A binder for this site on a Bacillus DUF47 family protein faces a mixed chemical problem. The helical surface carries a hydrophobic patch bordered by both acidic and basic side chains, so an antibody must cover the nonpolar atoms without leaving nearby charges stripped of water and unpaired.

Target sequence: MDDVVKMNQFLESDLRMAIVEVICIEELARMLVRAVHEGDSERAENAIRDIRKSHNELNRLRENKRKFSDAMKIMEQSQSLTELIEKLERMF

Starting antibody Fv: VH: QVQLVQSGAEVKKPGASVKVSCKASGYNFASPLVNWVRQAPGQGLEWMGDIIIGIGLPQYDKKFQGRVTMTRDTSISTAYMELSRLRSDDTAVYYCARPTGPDSSGGGMDVWGQGTTVTVSS VL: DIQMTQSPSFLSASVGDRVTITCRASQGIKSPLAWYQQKPEKAPKRLIYATDSLDSGVPSRFSGSGSGTEFTLTISSLQPEDFATYYCQQSYSSPWTFGQGTKLEIK

In silico complex, binder last:
């Protein structure tokens, strides 16, 4: 599991989906190389587009971790319930 | 386009096991998530579990935990679902299904196998 | 576990009608919600993913909407081929639960 992704990039609840997207990129990269060797420009373009989609999903999952970390920091630093609520609402 | 072809119908006695296969074919990309869904006669769809076929990592609905095993053989592009200690209420059509796009968290499966009827009768 | 409840369970309508099927989640699920059509003796066919995104080749008379706990599938003008059973499914939190289904019949 950790050989596929670095464990600290993602929330535990997102880890399974992160692994899926990394595997997608690996398979799409193989398909891209095959399409290039065969001169199949349409399949090559489709593979590139789909790699971009998987990469974007991984970034979204990393952002979930960042938002959680920021929310925890705000909870530790807030001096009132009102301040906490206002800060968290701006994040989400 | 990816196509999923499942093994043929099975008739089993209570207490037996069944192993259903799901073979992928086609040029196009498909997500490494293979889902298993069943449907009892006249009833709705019931998600049983999935497996990440690249690494063989399954997850199961707790209803089936301890009775279901999901595996794969990547050399022949085939996923398997085995259900043990069969009961008459396990009589159902069993489907395998996969997302075809890389955004597999976007919701559900757009490629389905034809279904495998498993009948459990005494 | 997130329970998905569809309403109505049965719906009788005429060709040309506008119909709405709803799906309610027992807790908020954001956007990973799909809709499927299933005809007798056939595998389900996905129509909509991510709440409101139409699958390729699905007629534009189908649309999805919703957020939080309430989601709808709308068919703006029923065609003869639309009489089927419809299911919602959430893929926000495992297990990926389905609604119980809505059977759409000819009036």
């Amino acid at each position: 599991m950790d050989d596929v992704v670095k464990m600290n990039q993602f929330l535990e609840s997102d880890l399974r989906m992160a692994i899926v997207e990394v595997i997608c990129i690996e398979e799409l990269a193989r398909m891209l190389v095959r399409a290039v060797h065969e001169g199949d420009s349409e399949r090559a373009e489709n593979a590139i587009r789909d790699i971009r989609k998987s990469h974007n999903e991984l970034n979204r999952l990393r952002e979930n971790k960042r938002k959680f970390s920021d929310a925890m920091k705000i909870m530790e630093q807030s001096q009132s319930l009102t301040e906490l609520i206002e800060k968290l609402e701006r994040m989400f | 386009q990816v196509q999923l072809v499942q093994s043929g119908a099975e008739v089993k006695k209570p207490g037996a096991s069944v192993k259903v296969s799901c073979k992928a074919s086609g040029y196009n990309f498909a997500s490494p998530l293979v889902n298993w869904v069943r449907q009892a006669p006249g009833q709705g769809l019931e998600w049983m579990g999935d497996i990440i076929i690249g690494i063989g990592l399954p997850q199961y609905d707790k209803k089936f935990q301890g009775r279901v095993t999901m595996t794969r053989d990547t050399s022949i592009s085939t996923a398997y679902m085995e259900l043990s200690r069969l009961r008459s209420d396990d009589t159902a059509v069993y489907y395998c299904a996969r997302p075809t796009g890389p955004d597999s968290s976007g919701g559900g499966m757009d490629v389905w196998g034809q279904g495998t009827t498993v009948t459990v009768s005494s | 576990d997130i329970q998905m409840t569809q309403s109505p369970s049965f719906l009788s309508a005429s060709v040309g009608d506008r119909v709405t099927i709803t799906c309610r989640a027992s807790q908020g699920i954001k956007s990973p919600l799909a809709w499927y059509q299933q005809k007798p003796e056939k595998a389900p066919k996905r129509l909509i993913y991510a709440t409101d995104s139409l699958d390729s080749g699905v007629p534009s008379r189908f649309s999805g909407s919703g957020s939080g706990t309430e989601f709808t599938l709308t068919i703006s003008s029923l065609q003869p081929e639309d009489f089927a059973t419809y299911y919602c499914q959430q893929s926000y939190s495992s297990p990926w639960t389905f609604g119980q289904g809505t059977k759409l019949e000819i009036k």

Every structure and outcome described here comes from computational prediction, not from measurement. Heavy-chain and light-chain residues carry the prefixes H: and L:, and target residues carry none. Numbering runs sequentially along each chain instead of following an antibody scheme.

In the starting model, H:F29 lies against C24, E27, L28 and M31, while H:P32, H:L33 and H:I52 gather around V20. R16 forms a salt bridge with H:D50 and also meets H:I52, H:L57 and H:Q59. In CDR-H3, H:P102 rests on the target's D50, K53 and S54, and H:D103 sits near E57. This design is the first running best, and each step mutates the running best and is compared with it.

## Step 1: Charge reversal at H:50

The mutations are P to Q at position H:32, D to R at H:50, D to N at H:103 and S to A at H:104. They are predicted to destabilize the complex severely, and the starting design stays.

No reliable pose emerges, so any explanation is an inference from the old contacts. Arginine would face R16 with a like charge where aspartate made a salt bridge, and polar glutamine may fit poorly against V20, I23 and C24.

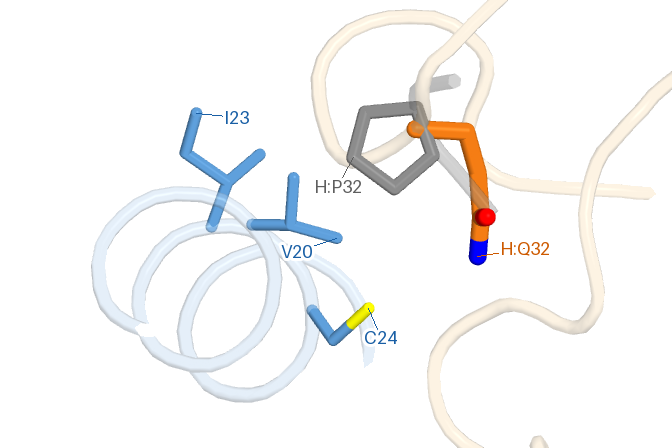
P to Q at H:32, overlaid on the earlier pose near V20, I23 and C24, with the old side chain gray, the new one orange and target residues blue. Only one of the repeated predictions is pictured each time, with dashes for its possible hydrogen bonds; the text counts only contacts that most of the models share.

## Step 2: Hydroxyl groups near R16

This step changes L to S at position H:33, D to Y at H:50 and I to Y at H:51. Affinity is expected to fall sharply, and the mutations are dropped.

The variant cannot be placed with confidence. Serine probably covers less of M17 and V20 than leucine does, and tyrosine cannot replace the charge that H:D50 offers R16.

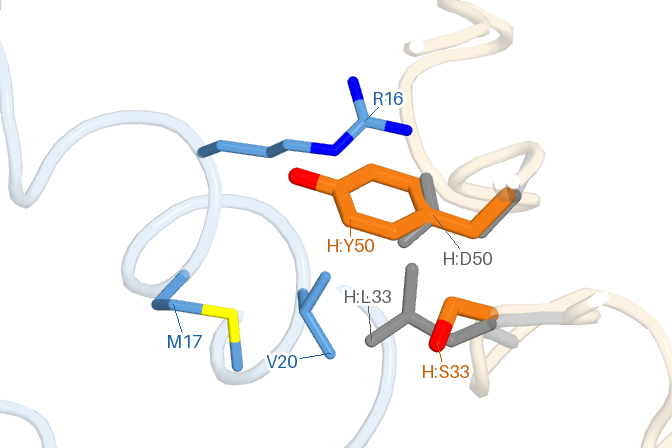
L to S at H:33 and D to Y at H:50, overlaid on the earlier pose beside R16, M17 and V20.

## Step 3: Charges around E57

D to G at position H:103 and G to N at H:106 accompany K to S at L:30 and P to K at L:32. Predicted stability is essentially unchanged, so the starting design remains.

The acid near E57 disappears, and E57 gains a hydrogen bond from H:N106 and a salt bridge from L:K32. However, that lysine also approaches the positive R60, and H:L33 loses its contact with M17. The gains and costs plausibly cancel.

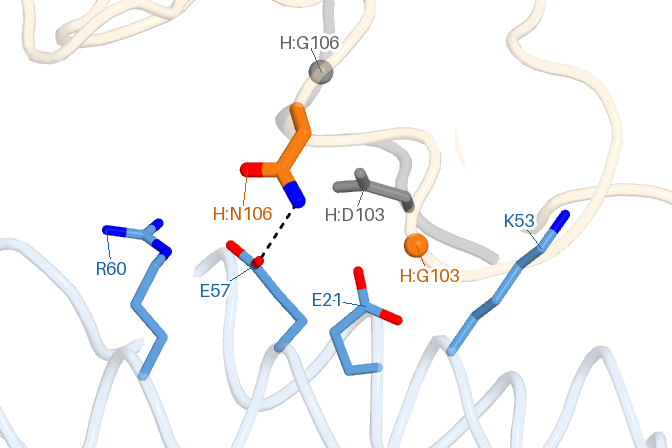
D to G at H:103 and G to N at H:106, with E21, K53, E57 and R60.

## Step 4: The base of CDR-H3

Here the mutations are P to D at position H:99, D to S at H:103 and T to A at L:51. They are expected to reduce affinity and are not kept.

Neither H:P99 nor L:T51 has a persistent target contact, and the new pose is uncertain, so contacts do not explain the loss. Removing the proline may alter the shape of the loop.

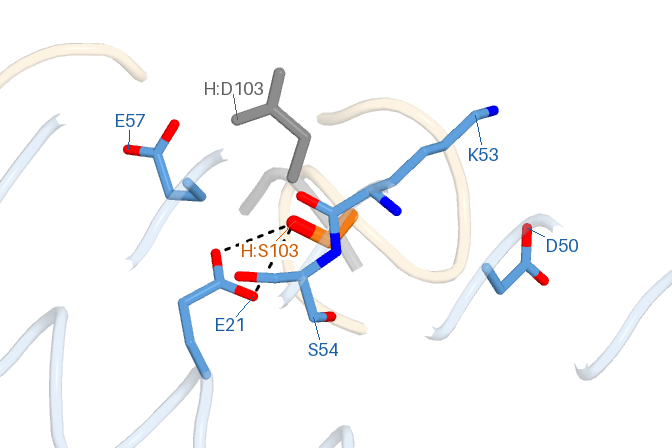
D to S at H:103, with target residues including K53, S54 and E57.

## Step 5: Small residues in two loops

S to D at position H:31 and P to T at H:32 join D to N at H:103 and S to A at H:104. The set is predicted to destabilize the complex and is discarded.

The model settles on no dependable arrangement. Both serines only graze the target, which makes the lost proline packing on V20, I23 and C24 a reasonable suspect, though an unproven one.

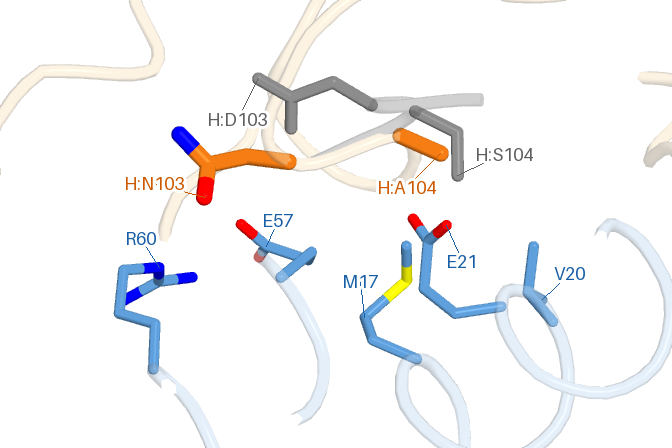
S to A at H:104 and D to N at H:103, overlaid on the earlier pose near M17, V20, E21 and E57.

## Step 6: Side-chain size at H:29

The variant carries F to S at position H:29, L to E at H:57 and D to G at H:103. Expected affinity stays about level, and the running best is unchanged.

Serine gives up the ring's packing on C24, E27, L28 and M31. In possible compensation, H:Y27 settles against M31 and H:G103 makes a backbone hydrogen bond to E21. H:E57 keeps the backbone hydrogen bond to R16 but adds no salt bridge.

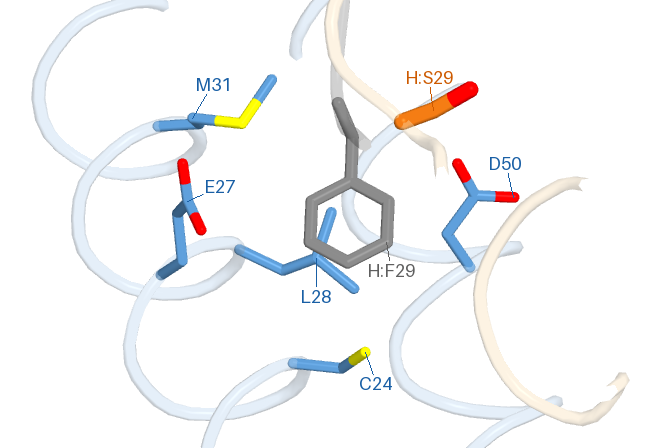
F to S at H:29, with the target's C24, E27, L28, M31 and D50.

## Step 7: Lysine at H:50

This step combines S to V at position H:31, D to K at H:50, P to T at H:102 and S to Y at H:104. Strong destabilization is predicted, and nothing is carried forward.

No trustworthy pose is found. Arginine, tyrosine and lysine at H:50 have each accompanied a large loss, which suggests that R16 needs its acidic partner, although other mutations were always present.

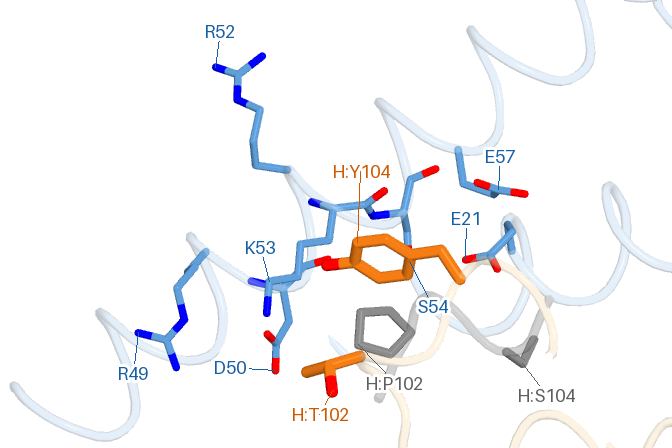
P to T at H:102 and S to Y at H:104, overlaid on the earlier pose near the target's E21, D50, K53 and S54.

## Step 8: Beside the target's arginines

L to D at position H:57 and G to Y at H:107 come with D to S at L:52 and S to N at L:53. Together they are predicted to stabilize the complex, and this variant becomes the running best.

H:D57 retains the backbone hydrogen bond to R16 and adds a salt bridge, while H:Y107 reaches R60 with a hydrogen bond. These gains appear to outweigh some lost packing by H:P32, H:L33 and H:P102. The two light-chain positions make no lasting target contact.

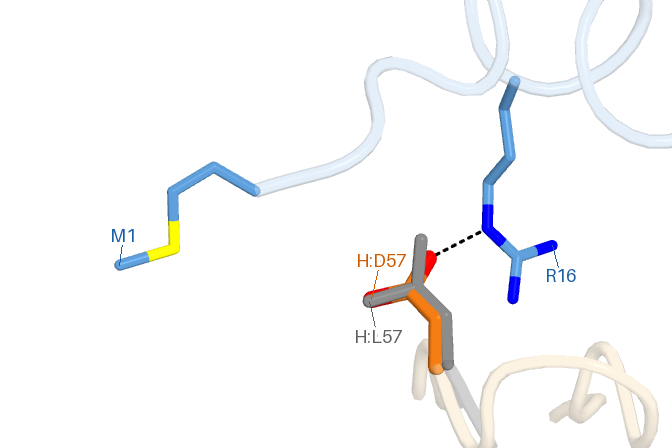
L to D at H:57, with M1 and R16.

## Step 9: Across the heavy-chain loops

The mutations are F to L at position H:29, D to F at H:57, D to E at H:103 and S to I at H:105. Reduced affinity is expected, so the step 8 design stands.

H:F57 keeps the backbone hydrogen bond to R16 but forfeits the salt bridge, a likely cost. H:L29 loses touch with the target, and H:E103 only brushes K53. New packing of H:I105 on M17 apparently cannot make up the difference.

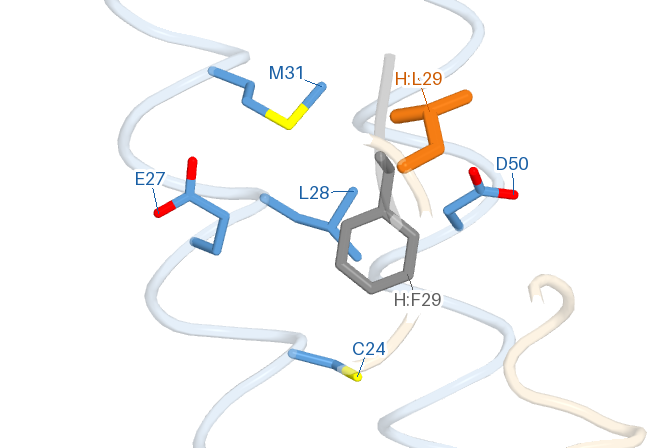
F to L at H:29, with target residues including C24, E27, L28 and M31.

## Step 10: The interface rim

G to Q at position H:54 is combined with P to Y at L:32 and W to Y at L:96. The complex is predicted to be about as stable as before, and the mutations are not adopted.

Glutamine lies against I23 and hydrogen bonds to E27, L:Y32 skims L61, and L:Y96 makes no regular contact. Added contacts need not bring a net gain, perhaps because ordering and desolvating a flexible side chain has its own cost.

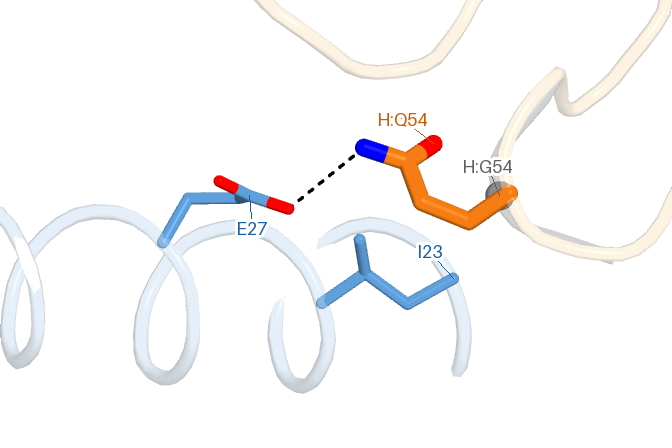
G to Q at H:54, with I23 and E27.

## Step 11: The flanks of R16

This variant has S to M at position H:31, I to Q at H:52, Q to Y at H:59 and Y to E at H:107. It is expected to reduce affinity greatly and is set aside.

Its pose is unresolved. In the running best, H:I52 supplies a nonpolar surface to R16 and V20, which glutamine would probably mimic poorly. Tyrosine at H:59 might crowd R16, and the tyrosine that bonded to R60 is gone.

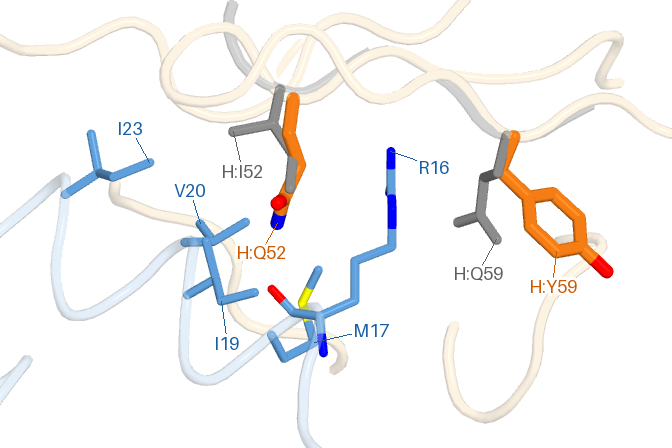
I to Q at H:52 and Q to Y at H:59, overlaid on the earlier pose near R16, I19 and V20.

## Step 12: Leucine and arginine in CDR-H3

The step introduces A to V at position H:30, D to L at H:103, G to R at H:106 and P to Y at L:32. These are expected to enhance affinity, and all four enter the running best.

H:L103 packs against K53 and E57 and makes a backbone hydrogen bond to E21. H:R106 lies along M17 and forms a salt bridge with E57, despite the nearby R60, which gains a hydrogen bond with L:Y32. H:V30 does not engage the target. Removing an acid and adding a base plausibly suits a loop that faces glutamates.

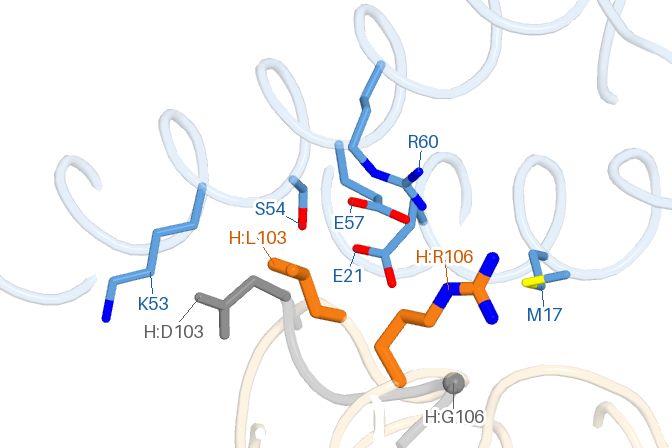
D to L at H:103 and G to R at H:106, with M17, E21, K53, E57 and R60.

## Step 13: An acid at H:59 and a ring at L:30

N to L at position H:28, Q to D at H:59 and K to W at L:30 are predicted to destabilize the complex. The step 12 design is retained.

Tryptophan removes a like charge near R60 and touches N64. However, the shorter H:D59 hardly reaches R16, and H:R106 trades its salt bridge with E57 for one with D14. An acid near R16 seems useful only where geometry allows pairing.

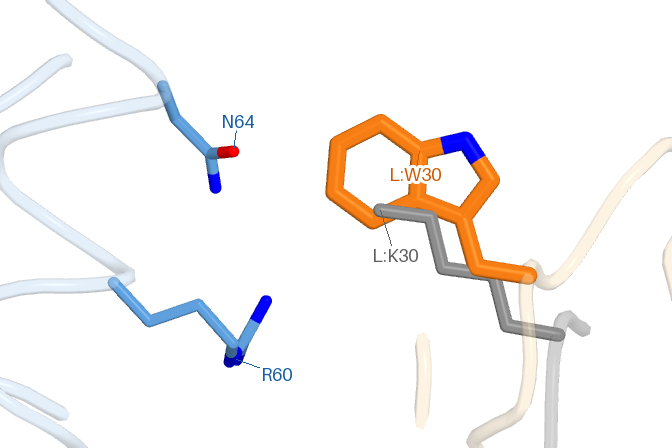
K to W at L:30, with R60 and N64.

## Step 14: Tryptophans in CDR-H2

Here I to W at position H:51, I to Q at H:52 and Q to W at H:59 accompany K to Y at L:30. A steep reduction in affinity is expected, and the variant is dropped.

No convincing pose results. Like step 11, this step makes H:52 polar and H:59 bulky, reinforcing the inference that the packing around R16 tolerates little disturbance.

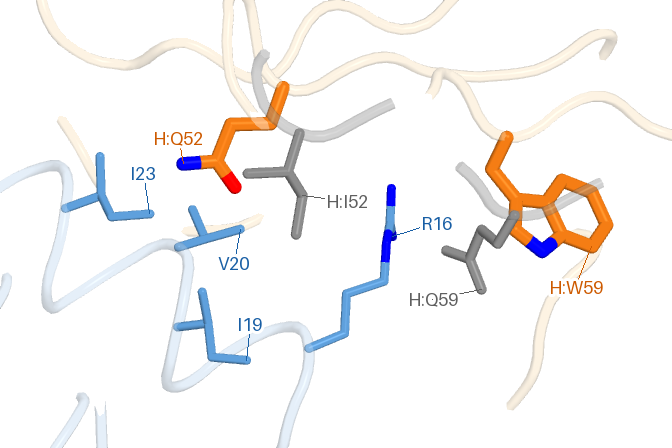
I to Q at H:52 and Q to W at H:59, with R16, I19, V20 and I23.

## Step 15: Position 32 in both chains

The mutations are Y to I at position H:27, N to Q at H:28, P to T at H:32 and Y back to P at L:32. They are predicted to destabilize the complex greatly, leaving the running best in place.

With the new pose in doubt, only the old contacts offer clues. H:Y27 and H:N28 scarcely meet M31, so the likelier costs are the loss of H:P32 against I23 and of the hydrogen bond from L:Y32 to R60.

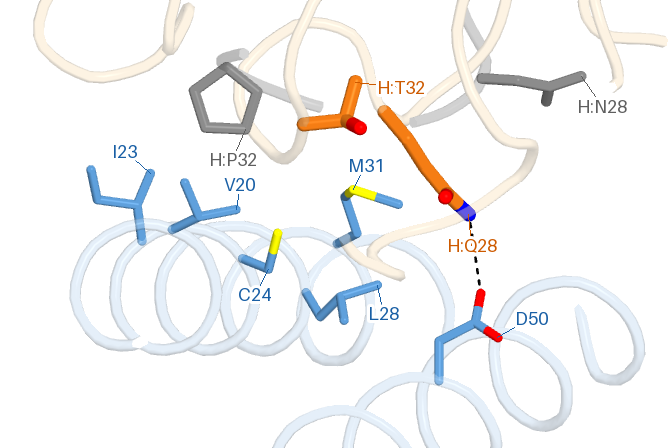
P to T at H:32 and N to Q at H:28, with V20, I23, C24 and M31.

## Step 16: Moving the CDR-H3 arginine

This step makes D to M at position H:57, P to H at H:102, L to R at H:103 and R to Y at H:106. Expected affinity drops a long way, and none is kept.

H:M57 and H:Y106 still pack against the target, but their predecessors' salt bridges to R16 and E57 vanish. H:R103 loses the leucine's packing, and the loop's backbone hydrogen bonds to E21 disappear. The remaining packing, including H:H102 on K53 and S54, seems a poor substitute.

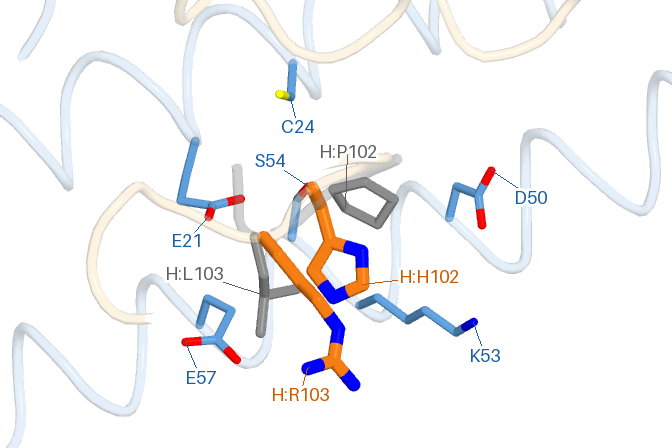
P to H at H:102 and L to R at H:103, with E21, K53, S54 and E57.

## Step 17: Earlier mutations recombined

F to S at position H:29, G to Q at H:54 and S to I at H:105 are together predicted to stabilize the complex. The variant becomes the running best.

The pose shifts. H:S29 lets go of the target, but H:V30 now meets E27 and H:L103 covers C24 and L28, taking over much of the phenylalanine's surface. H:Q54 rests on I23, and H:I105 offers M17 a larger nonpolar partner. Each mutation appeared earlier in a variant that brought no gain, so their value probably depends on context.

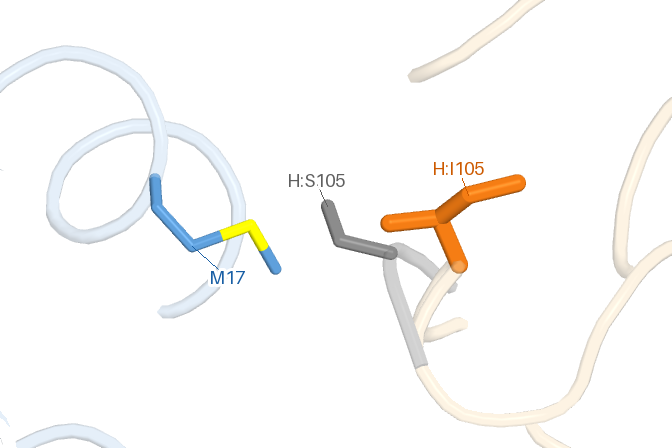
S to I at H:105 beside M17, with the old binder overlaid on the new pose.

## Step 18: Two interface prolines

P to I at position H:32 and P to Y at H:102 come with R to N at H:106 and Y to D at L:32. The combination is expected to reduce affinity and is not adopted.

H:I32 preserves the contacts with I23 and C24. H:Y102 covers C24, E27, L28 and M31, but H:L103 leaves C24 and L28. H:N106 offers E57 a hydrogen bond in place of a salt bridge, and L:D32 loses the tyrosine's hydrogen bonds to E57 and R60. The weakened polar network is a plausible cause.

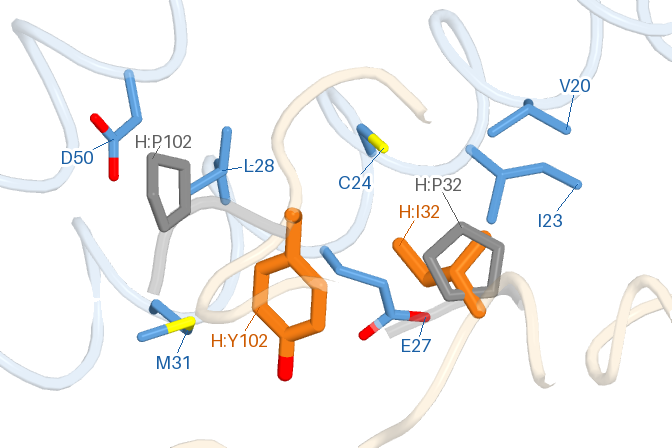
P to I at H:32 and P to Y at H:102, with I23, C24, E27, L28 and M31.

## What the target asks of a binder

The best design overall is that of step 17, which also carries the mutations of steps 8 and 12. Its interface is modelled with confidence, and its complex is predicted to be far more stable than the starting one.

Final sequence: VH: QVQLVQSGAEVKKPGASVKVSCKASGYNSVSPLVNWVRQAPGQGLEWMGDIIIQIGDPQYDKKFQGRVTMTRDTSISTAYMELSRLRSDDTAVYYCARPTGPLSIRYGMDVWGQGTTVTVSS VL: DIQMTQSPSFLSASVGDRVTITCRASQGIKSYLAWYQQKPEKAPKRLIYATSNLDSGVPSRFSGSGSGTEFTLTISSLQPEDFATYYCQQSYSSPWTFGQGTKLEIK

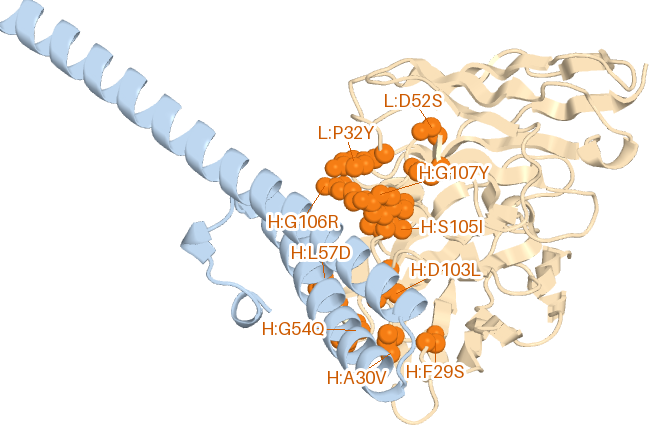
The final complex, with the target pale blue, the binder pale orange and side chains that differ from the start as orange spheres.

Because mutations always came in groups, individual roles remain inferences. The predictions most consistently favor enclosing R16, with aspartates at H:50 and H:57 pairing with its charge and H:I52 and H:Q59 packing alongside. Across M17, V20, I23, C24 and L28, they favor mostly nonpolar side chains: H:P32, H:L33, H:L103 and H:I105, assisted by H:Q54. An aromatic ring at H:29 appears dispensable. At E57 and R60, the favored arrangement is an arginine at H:106 for the salt bridge and a tyrosine at L:32 that can hydrogen bond to both.

The predictions disfavor basic or aromatic residues at H:50, polar replacements at H:32 and H:52, bulky rings at H:59, and exchanging the salt bridges to R16 and E57 for packing alone.